The target is a DUF2255 family protein from Actinomycetes.

Its sequence: MSGWTEEQLDGIGGTGEIRITSRGDDGELRRSRIIWVVREGDELYVRSVNGSGAAWYRGTRDHLAGHVSADGVEADVAFEDADDSLDDRIDAAYRAKYGAGSAAVDQITSPDARATTMRLVPDPA

Our starting minibinder: SNNPFAGFDAVQLDWALDEHSNNVFILTGKAEKIEEEAKENGGKKTPADRMVFVLRRQEIAKVALLERKIAAQ

This is the structural model for those sequences.
């Protein structure tokens, strides 16, 4: 079980865009980015559309900790790399949510973006 | 005419490229949805819809400036 409440899944997973950020060495949140998010099952997943070289993605690598917010719903999170066996199901979730045949969806389902797939894990309290 | 990223150090350029590249992606998705809905609606776009295309072009230009400045490092 993921630890997300149904309200969090609906609020964060149901919105078109979320704000995401990571913690730096001082424990402070960096500047946020607007990104896409998908729900698959009772889990939430994100990708770096521009691949592993993107600064926000590299920021997550330091401590694997950050924060997400959407439509007034907020959570501190850990970032966990998703098993690549989920890539096709997560691709399908992006296509279902944002539209199959979209160039933007093609980009976030590209090999470079797939390699960055992370599960968002809500921090306890 | 001035480069809005003049004086940025390497860390600032890195985060700026990330920000504006991501903005291009988000605006591309919005623009695609607008074009698809316009096909269903006789080609009509609102002023807000047209602003999405303006902002997207602006963000693309910012990315190009950042890429050139980073390459000159």
């Amino acid at each position: 079980m993921s630890g997300w409440t149904e309200e969090q899944l609906d609020g964060i997973g149901g919105t078109g865009e979320i704000r995401i950020t990571s913690r730096g060495d001082d424990g402070e949140l960096r500047r946020s980015r607007i990104i896409w998010v998908v729900r698959e099952g009772d889990e939430l997943y994100v990708r770096s559309v521009n691949g592993s070289g993107a600064a926000w993605y590299r920021g997550t690598r330091d401590h694997l900790a950050g924060h997400v917010s959407a439509d007034g719903v907020e959570a501190d999170v850990a970032f966990e790399d998703a098993d690549d066996s989920l890539d096709d199901r997560i691709d399908a979730a992006y296509r279902a949510k944002y539209g199959a045949g979209s160039a933007a969806v093609d980009q976030i389902t590209s090999p470079d973006a797939r390699a960055t797939t992370m599960r968002l894990v809500p921090d306890p309290a | 005419s001035n480069n809005p990223f003049a004086g940025f150090d390497a860390v600032q350029l890195d985060w700026a490229l990330d920000e504006h590249s991501n903005n291009v992606f988000i605006l591309t998705g919005k623009a695609e949805k607008i074009e698809e809905e316009a096909k269903e609606n006789g080609g009509k776009k609102t002023p807000a819809d047209r602003m999405v295309f303006v902002l997207r072009r602006q963000e693309i230009a910012k990315v190009a400036l950042l890429e050139r400045k980073i390459a000159a490092q």

Every structure here is a computed model, and every effect on binding is predicted from such models, not measured.

We begin on the binder's first helix, changing lysine 30 to asparagine. The lysine makes a salt bridge with Glu17, in a target loop. The binder bearing asparagine is predicted to engage the target far less tightly than the starting design does. No reliable pose emerges, but a short, neutral amide presumably cannot replace that charge pair.

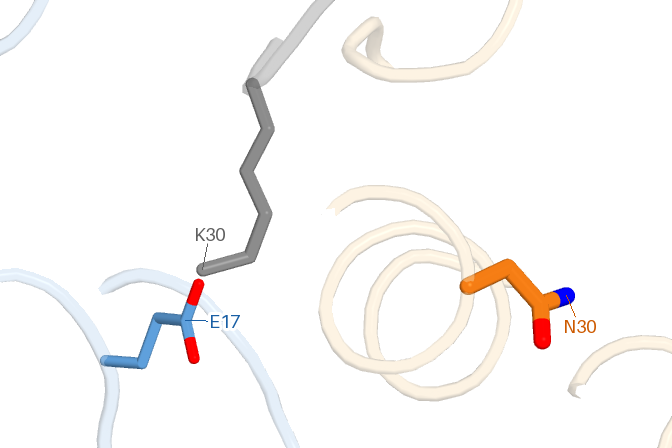
Lysine 30 to asparagine, overlaid on the earlier pose, with the old side chain gray, the new one orange and target Glu17 blue. Only one of the repeated predictions is pictured each time, with dashes for its possible hydrogen bonds; the description keeps to bonds found in a majority of the models.

Back on the starting design, we change asparagine 22 to aspartate. This asparagine, on the same helix, hydrogen-bonds to the backbone of Ile34 in a target strand. After the substitution, the binder is expected to hold on more loosely. Its placement is uncertain, though aspartate probably suffers from being unable to donate a hydrogen bond.

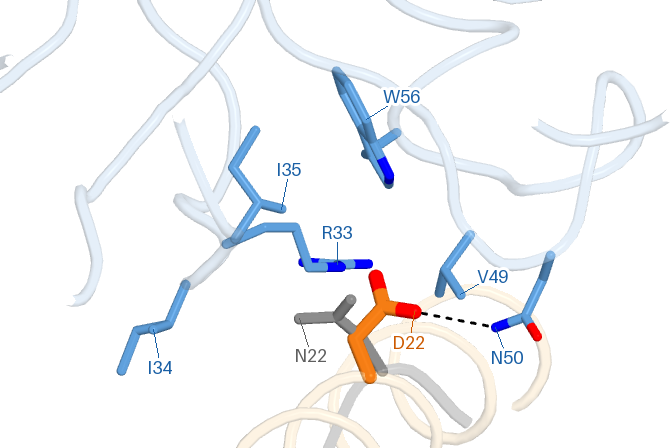
Asparagine 22 to aspartate, with target Arg33, Ile34 and Ile35.

One turn earlier, take aspartate 18 to glutamate. The aspartate forms a salt bridge with target Arg33 and hydrogen-bonds to the backbone of Ala55 and Trp56, nestling against all three. With glutamate present, the predicted hold loosens. The model settles on no clear pose; perhaps the extra methylene pushes the carboxylate past its partners.

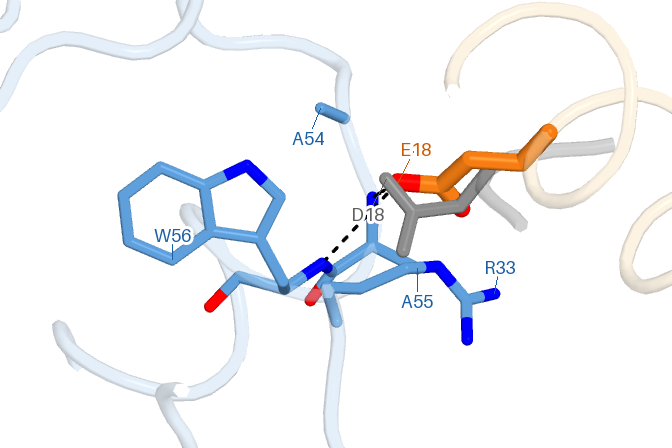
Aspartate 18 to glutamate, with target Arg33, Ala55 and Trp56.

Now consider lysine 30 to isoleucine, again replacing the partner of target Glu17. On this prediction, the substitution would make binding far weaker than in the starting design. We have no trustworthy contacts to inspect, but isoleucine, like asparagine, offers the glutamate no positive charge.

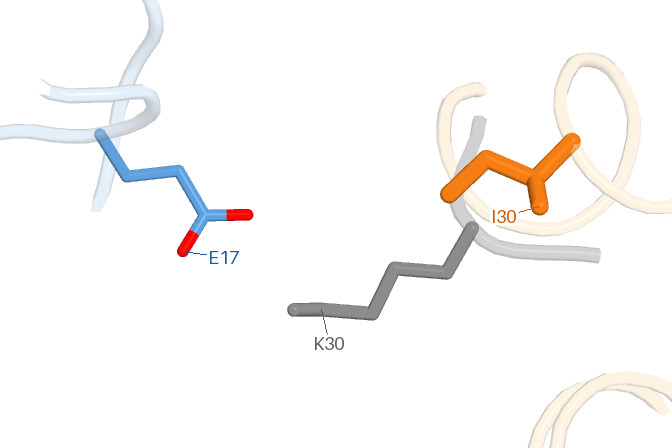
Lysine 30 to isoleucine, with target Glu17.

The next mutant changes isoleucine 26 to lysine. From the same helix, the isoleucine rests against target Glu17, Ile34, Ile35 and Trp36. The model says lysine greatly weakens the interface. The pose is unresolved, but burying a charge against this largely hydrophobic patch is likely costly.

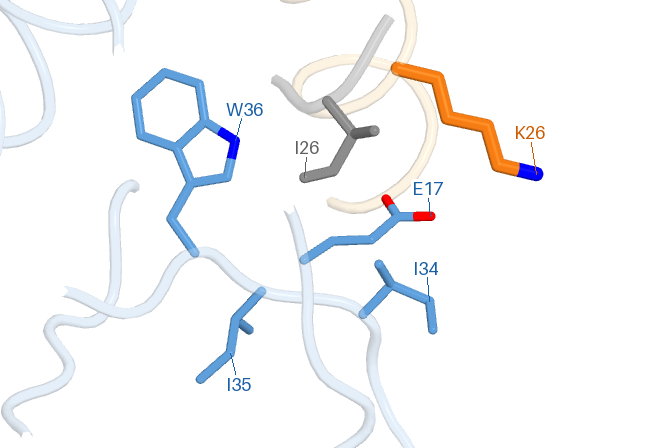
Isoleucine 26 to lysine, with target Glu17, Ile34, Ile35 and Trp36.

Farther along the helix, we change glutamate 32 to tyrosine. The glutamate lies against target Ser102 and Ala103, hydrogen-bonding to the serine and to the backbone of Ala103 and Ala104. The binder bearing tyrosine is predicted to engage far less tightly. Without a dependable pose, we can only suspect that the ring is too bulky for the start of this target helix.

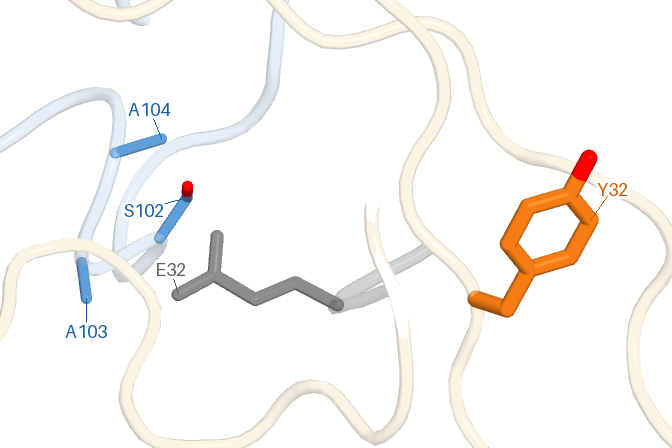
Glutamate 32 to tyrosine, overlaid on the earlier pose beside target Ser102, Ala103 and Ala104.

What about aspartate 18 to leucine, at the position that links target Arg33 with the backbone of Ala55 and Trp56? After this substitution, the modelled binder holds on far more loosely. Its position is unclear, but leucine can make neither the salt bridge nor the hydrogen bonds, which may be why it fares worse than glutamate.

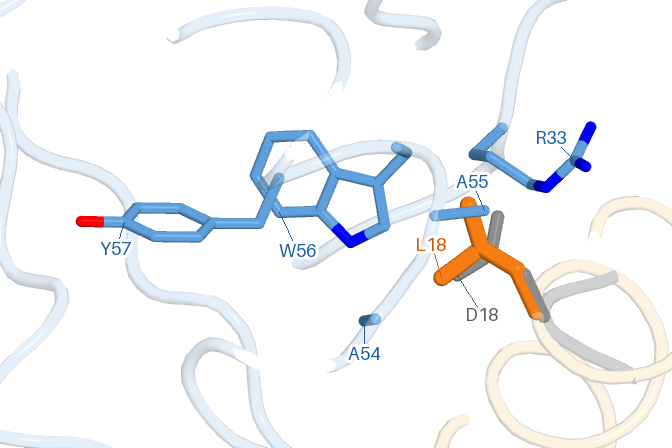
Aspartate 18 to leucine, overlaid on the earlier pose beside target Arg33, Ala55 and Trp56.

Next comes glutamate 32 to histidine, again facing target Ser102 through Ala104. With histidine present, the predicted hold stays about the same, so we keep the starting design. The histidine leans on target Gly101 and Ser102, binder Thr28 meets target Ala104, and binder Glu19 loses its salt bridge to target Arg31. A ring smaller than tyrosine's apparently fits, with new packing perhaps offsetting the lost polar contacts.

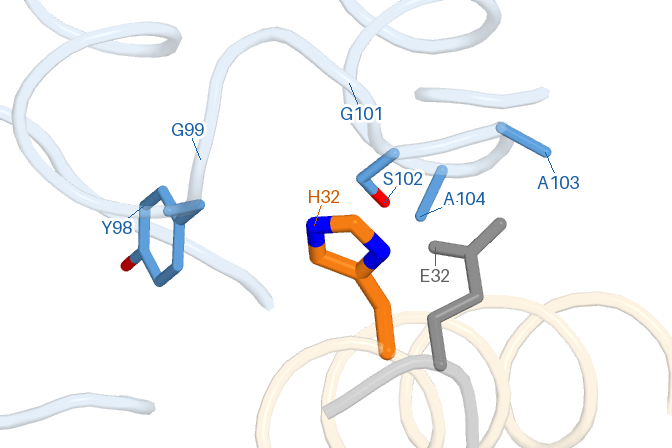
Glutamate 32 to histidine, with target Gly101 through Ala104.

Earlier in the helix, we change tryptophan 15 to proline. The tryptophan touches target Arg30, Arg33, Ala55 and Trp56, and makes a backbone hydrogen bond with Arg33. On this prediction, proline would make binding weaker. The geometry is uncertain, but proline removes a broad aromatic surface and may disturb the helix.

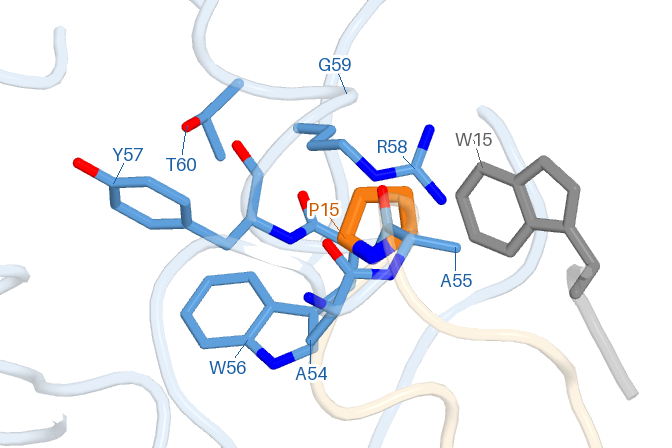
Tryptophan 15 to proline, overlaid on the earlier pose near target Ala54 through Thr60.

One turn on, we try glutamate 19 to proline. The glutamate pairs with Arg31 in a target loop and lies against Arg33. The model says this substitution greatly weakens the interface. It offers no firm pose; plausibly, proline bends the helix as well as removing the charge.

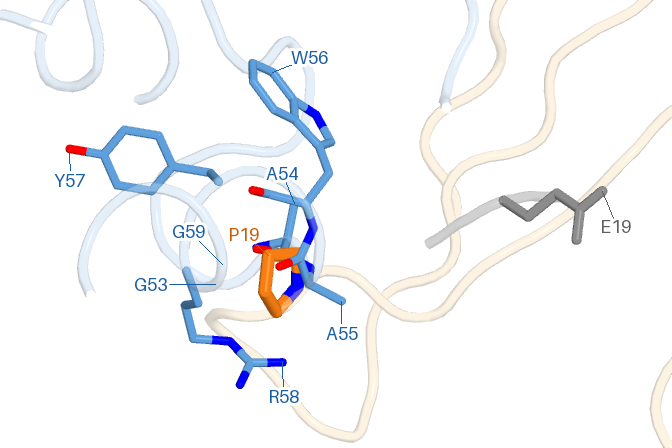
Glutamate 19 to proline, overlaid on the earlier pose near target Gly53 through Gly59.

Still on the starting design, we change lysine 30 to arginine, at the salt bridge with target Glu17. The binder bearing arginine is predicted to engage far more tightly, and becomes the best design so far. Arginine keeps the salt bridge and also presses against Glu17, while binder Asn22 gains contact with target Arg33. Its longer reach and broad, charged tip probably suit the glutamate better.

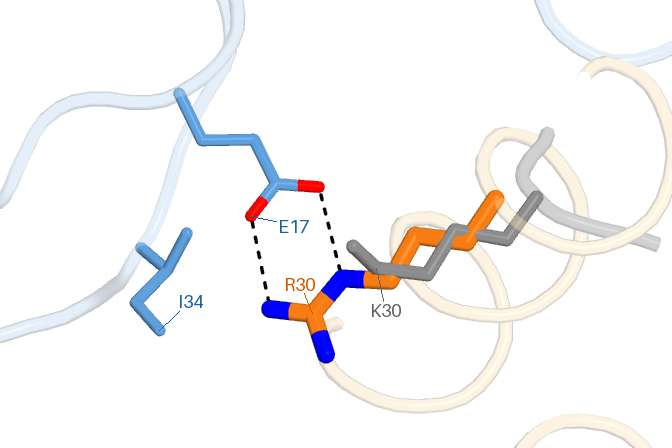
Lysine 30 to arginine, with target Glu17 and Ile34.

Carrying that forward, we change glutamate 36 to arginine, at a first-helix position with no steady target contact. After this substitution, the binder is expected to hold on more tightly than the best design so far, and we keep it. The arginine only grazes target Tyr98, so the contacts do not explain the gain.

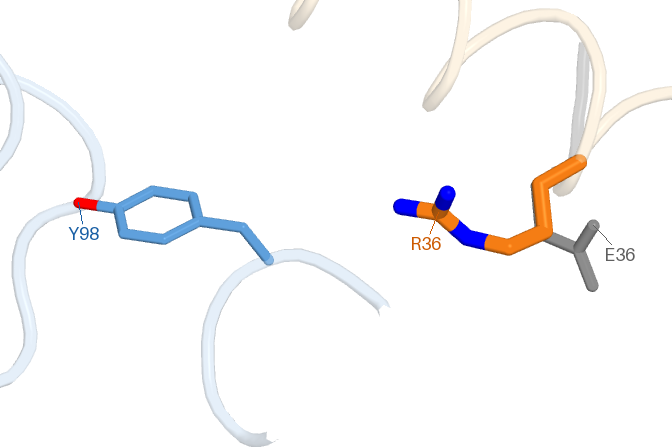
Glutamate 36 to arginine, with target Tyr98.

With both arginines in place, we change phenylalanine 25 to valine. This mid-helix ring sits among target Trp36, Val49, Ala104 and Ile108. With valine present, the predicted hold loosens sharply. The mutant cannot be placed reliably, but valine is probably too small to fill this hydrophobic pocket.

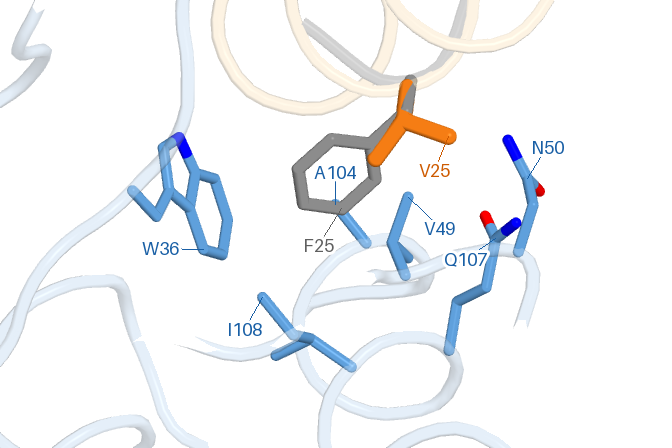
Phenylalanine 25 to valine, overlaid on the earlier pose among target Trp36, Val49, Ala104 and Ile108.

Now take glutamate 19 to aspartate. In the best design so far, the glutamate forms a salt bridge with target Arg31. On this prediction, aspartate would make binding stronger, so it stays. It bridges both target Arg31 and Arg33, while binder Asp18 gains a hydrogen bond to target Asn50 and loses its packing against Ala55. The shorter side chain seems to position the charge between the arginines.

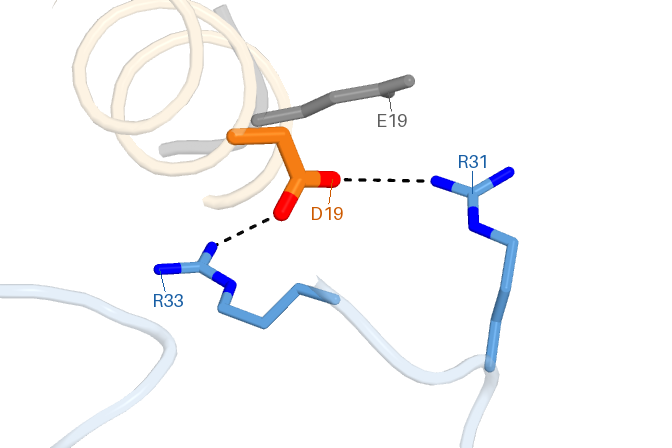
Glutamate 19 to aspartate, with target Arg31 and Arg33.

From there we change aspartate 19 to glycine, replacing the partner of those two target arginines. The model says glycine weakens the interface, so aspartate remains. Glycine scarcely reaches target Arg33, and binder Asp18 loses its bond to target Asn50. Binder Trp15 trades target Arg30 and Trp56 for Arg31 and Arg33, gaining a backbone hydrogen bond with the latter. That shift apparently cannot repay the lost salt bridges.

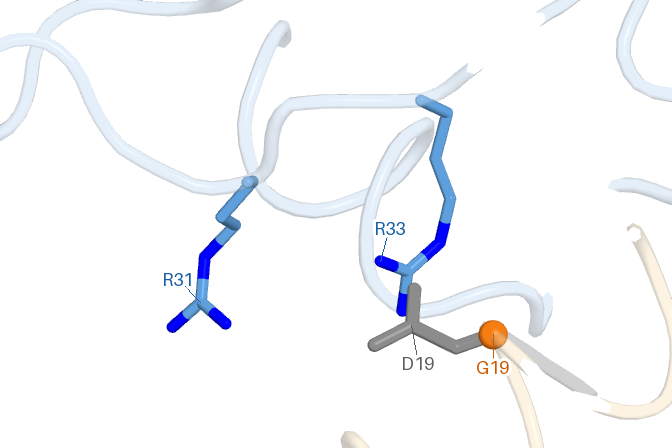
Aspartate 19 to glycine, with target Arg31 and Arg33.

Next door, we change aspartate 18 to asparagine. The aspartate now pairs with target Arg33, touches Ala54, and hydrogen-bonds to Asn50 and the backbone of Ala55 and Trp56. The binder bearing asparagine is predicted to engage far less tightly than the best design so far. Of those contacts only Ala54 survives, and binder Trp15 loses target Trp56. Since the two side chains are similar in size, the carboxylate itself seems to matter.

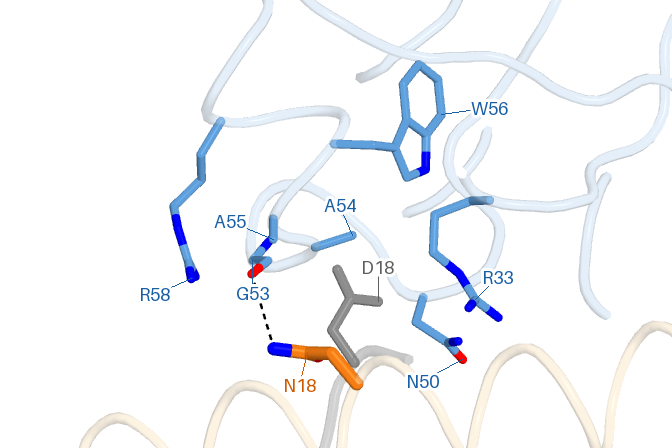
Aspartate 18 to asparagine, with target Arg33, Asn50, Ala54, Ala55 and Trp56.

The best design overall combines lysine 30 to arginine, glutamate 36 to arginine and glutamate 19 to aspartate. Its interface is confidently modelled, and its predicted binding is far stronger than the starting design's.

Its sequence: SNNPFAGFDAVQLDWALDDHSNNVFILTGRAEKIEREAKENGGKKTPADRMVFVLRRQEIAKVALLERKIAAQ

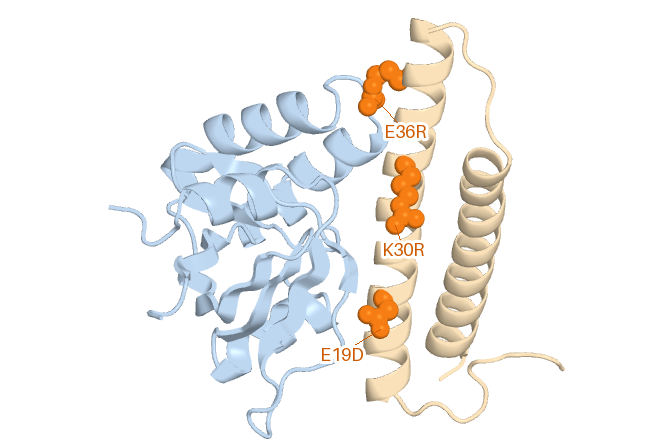
The whole final complex, with the target pale blue, the binder pale orange and the substituted side chains as orange spheres.

So what does this target want? The predictions favor one helix with a hydrophobic center and polar flanks. In the center, binder Phe25 supplies a large ring and Ile26 covers the target strand, whose backbone takes a hydrogen bond from binder Asn22.

On one flank, they favor short acids at binder positions 18 and 19, facing the target's arginines, alongside the broad ring of Trp15. Binder Asp14 also pairs with target Arg58, though no mutant tests it. On the other flank, they favor arginine at position 30 for target Glu17, glutamate or histidine at 32 and, for unclear reasons, arginine at 36.

They argue against proline at binder positions 15 and 19, glycine at 19, aspartate at 22, valine at 25, lysine at 26, neutral side chains at 30 and tyrosine at 32. At position 18, where both length and charge appear to count, they favor keeping aspartate.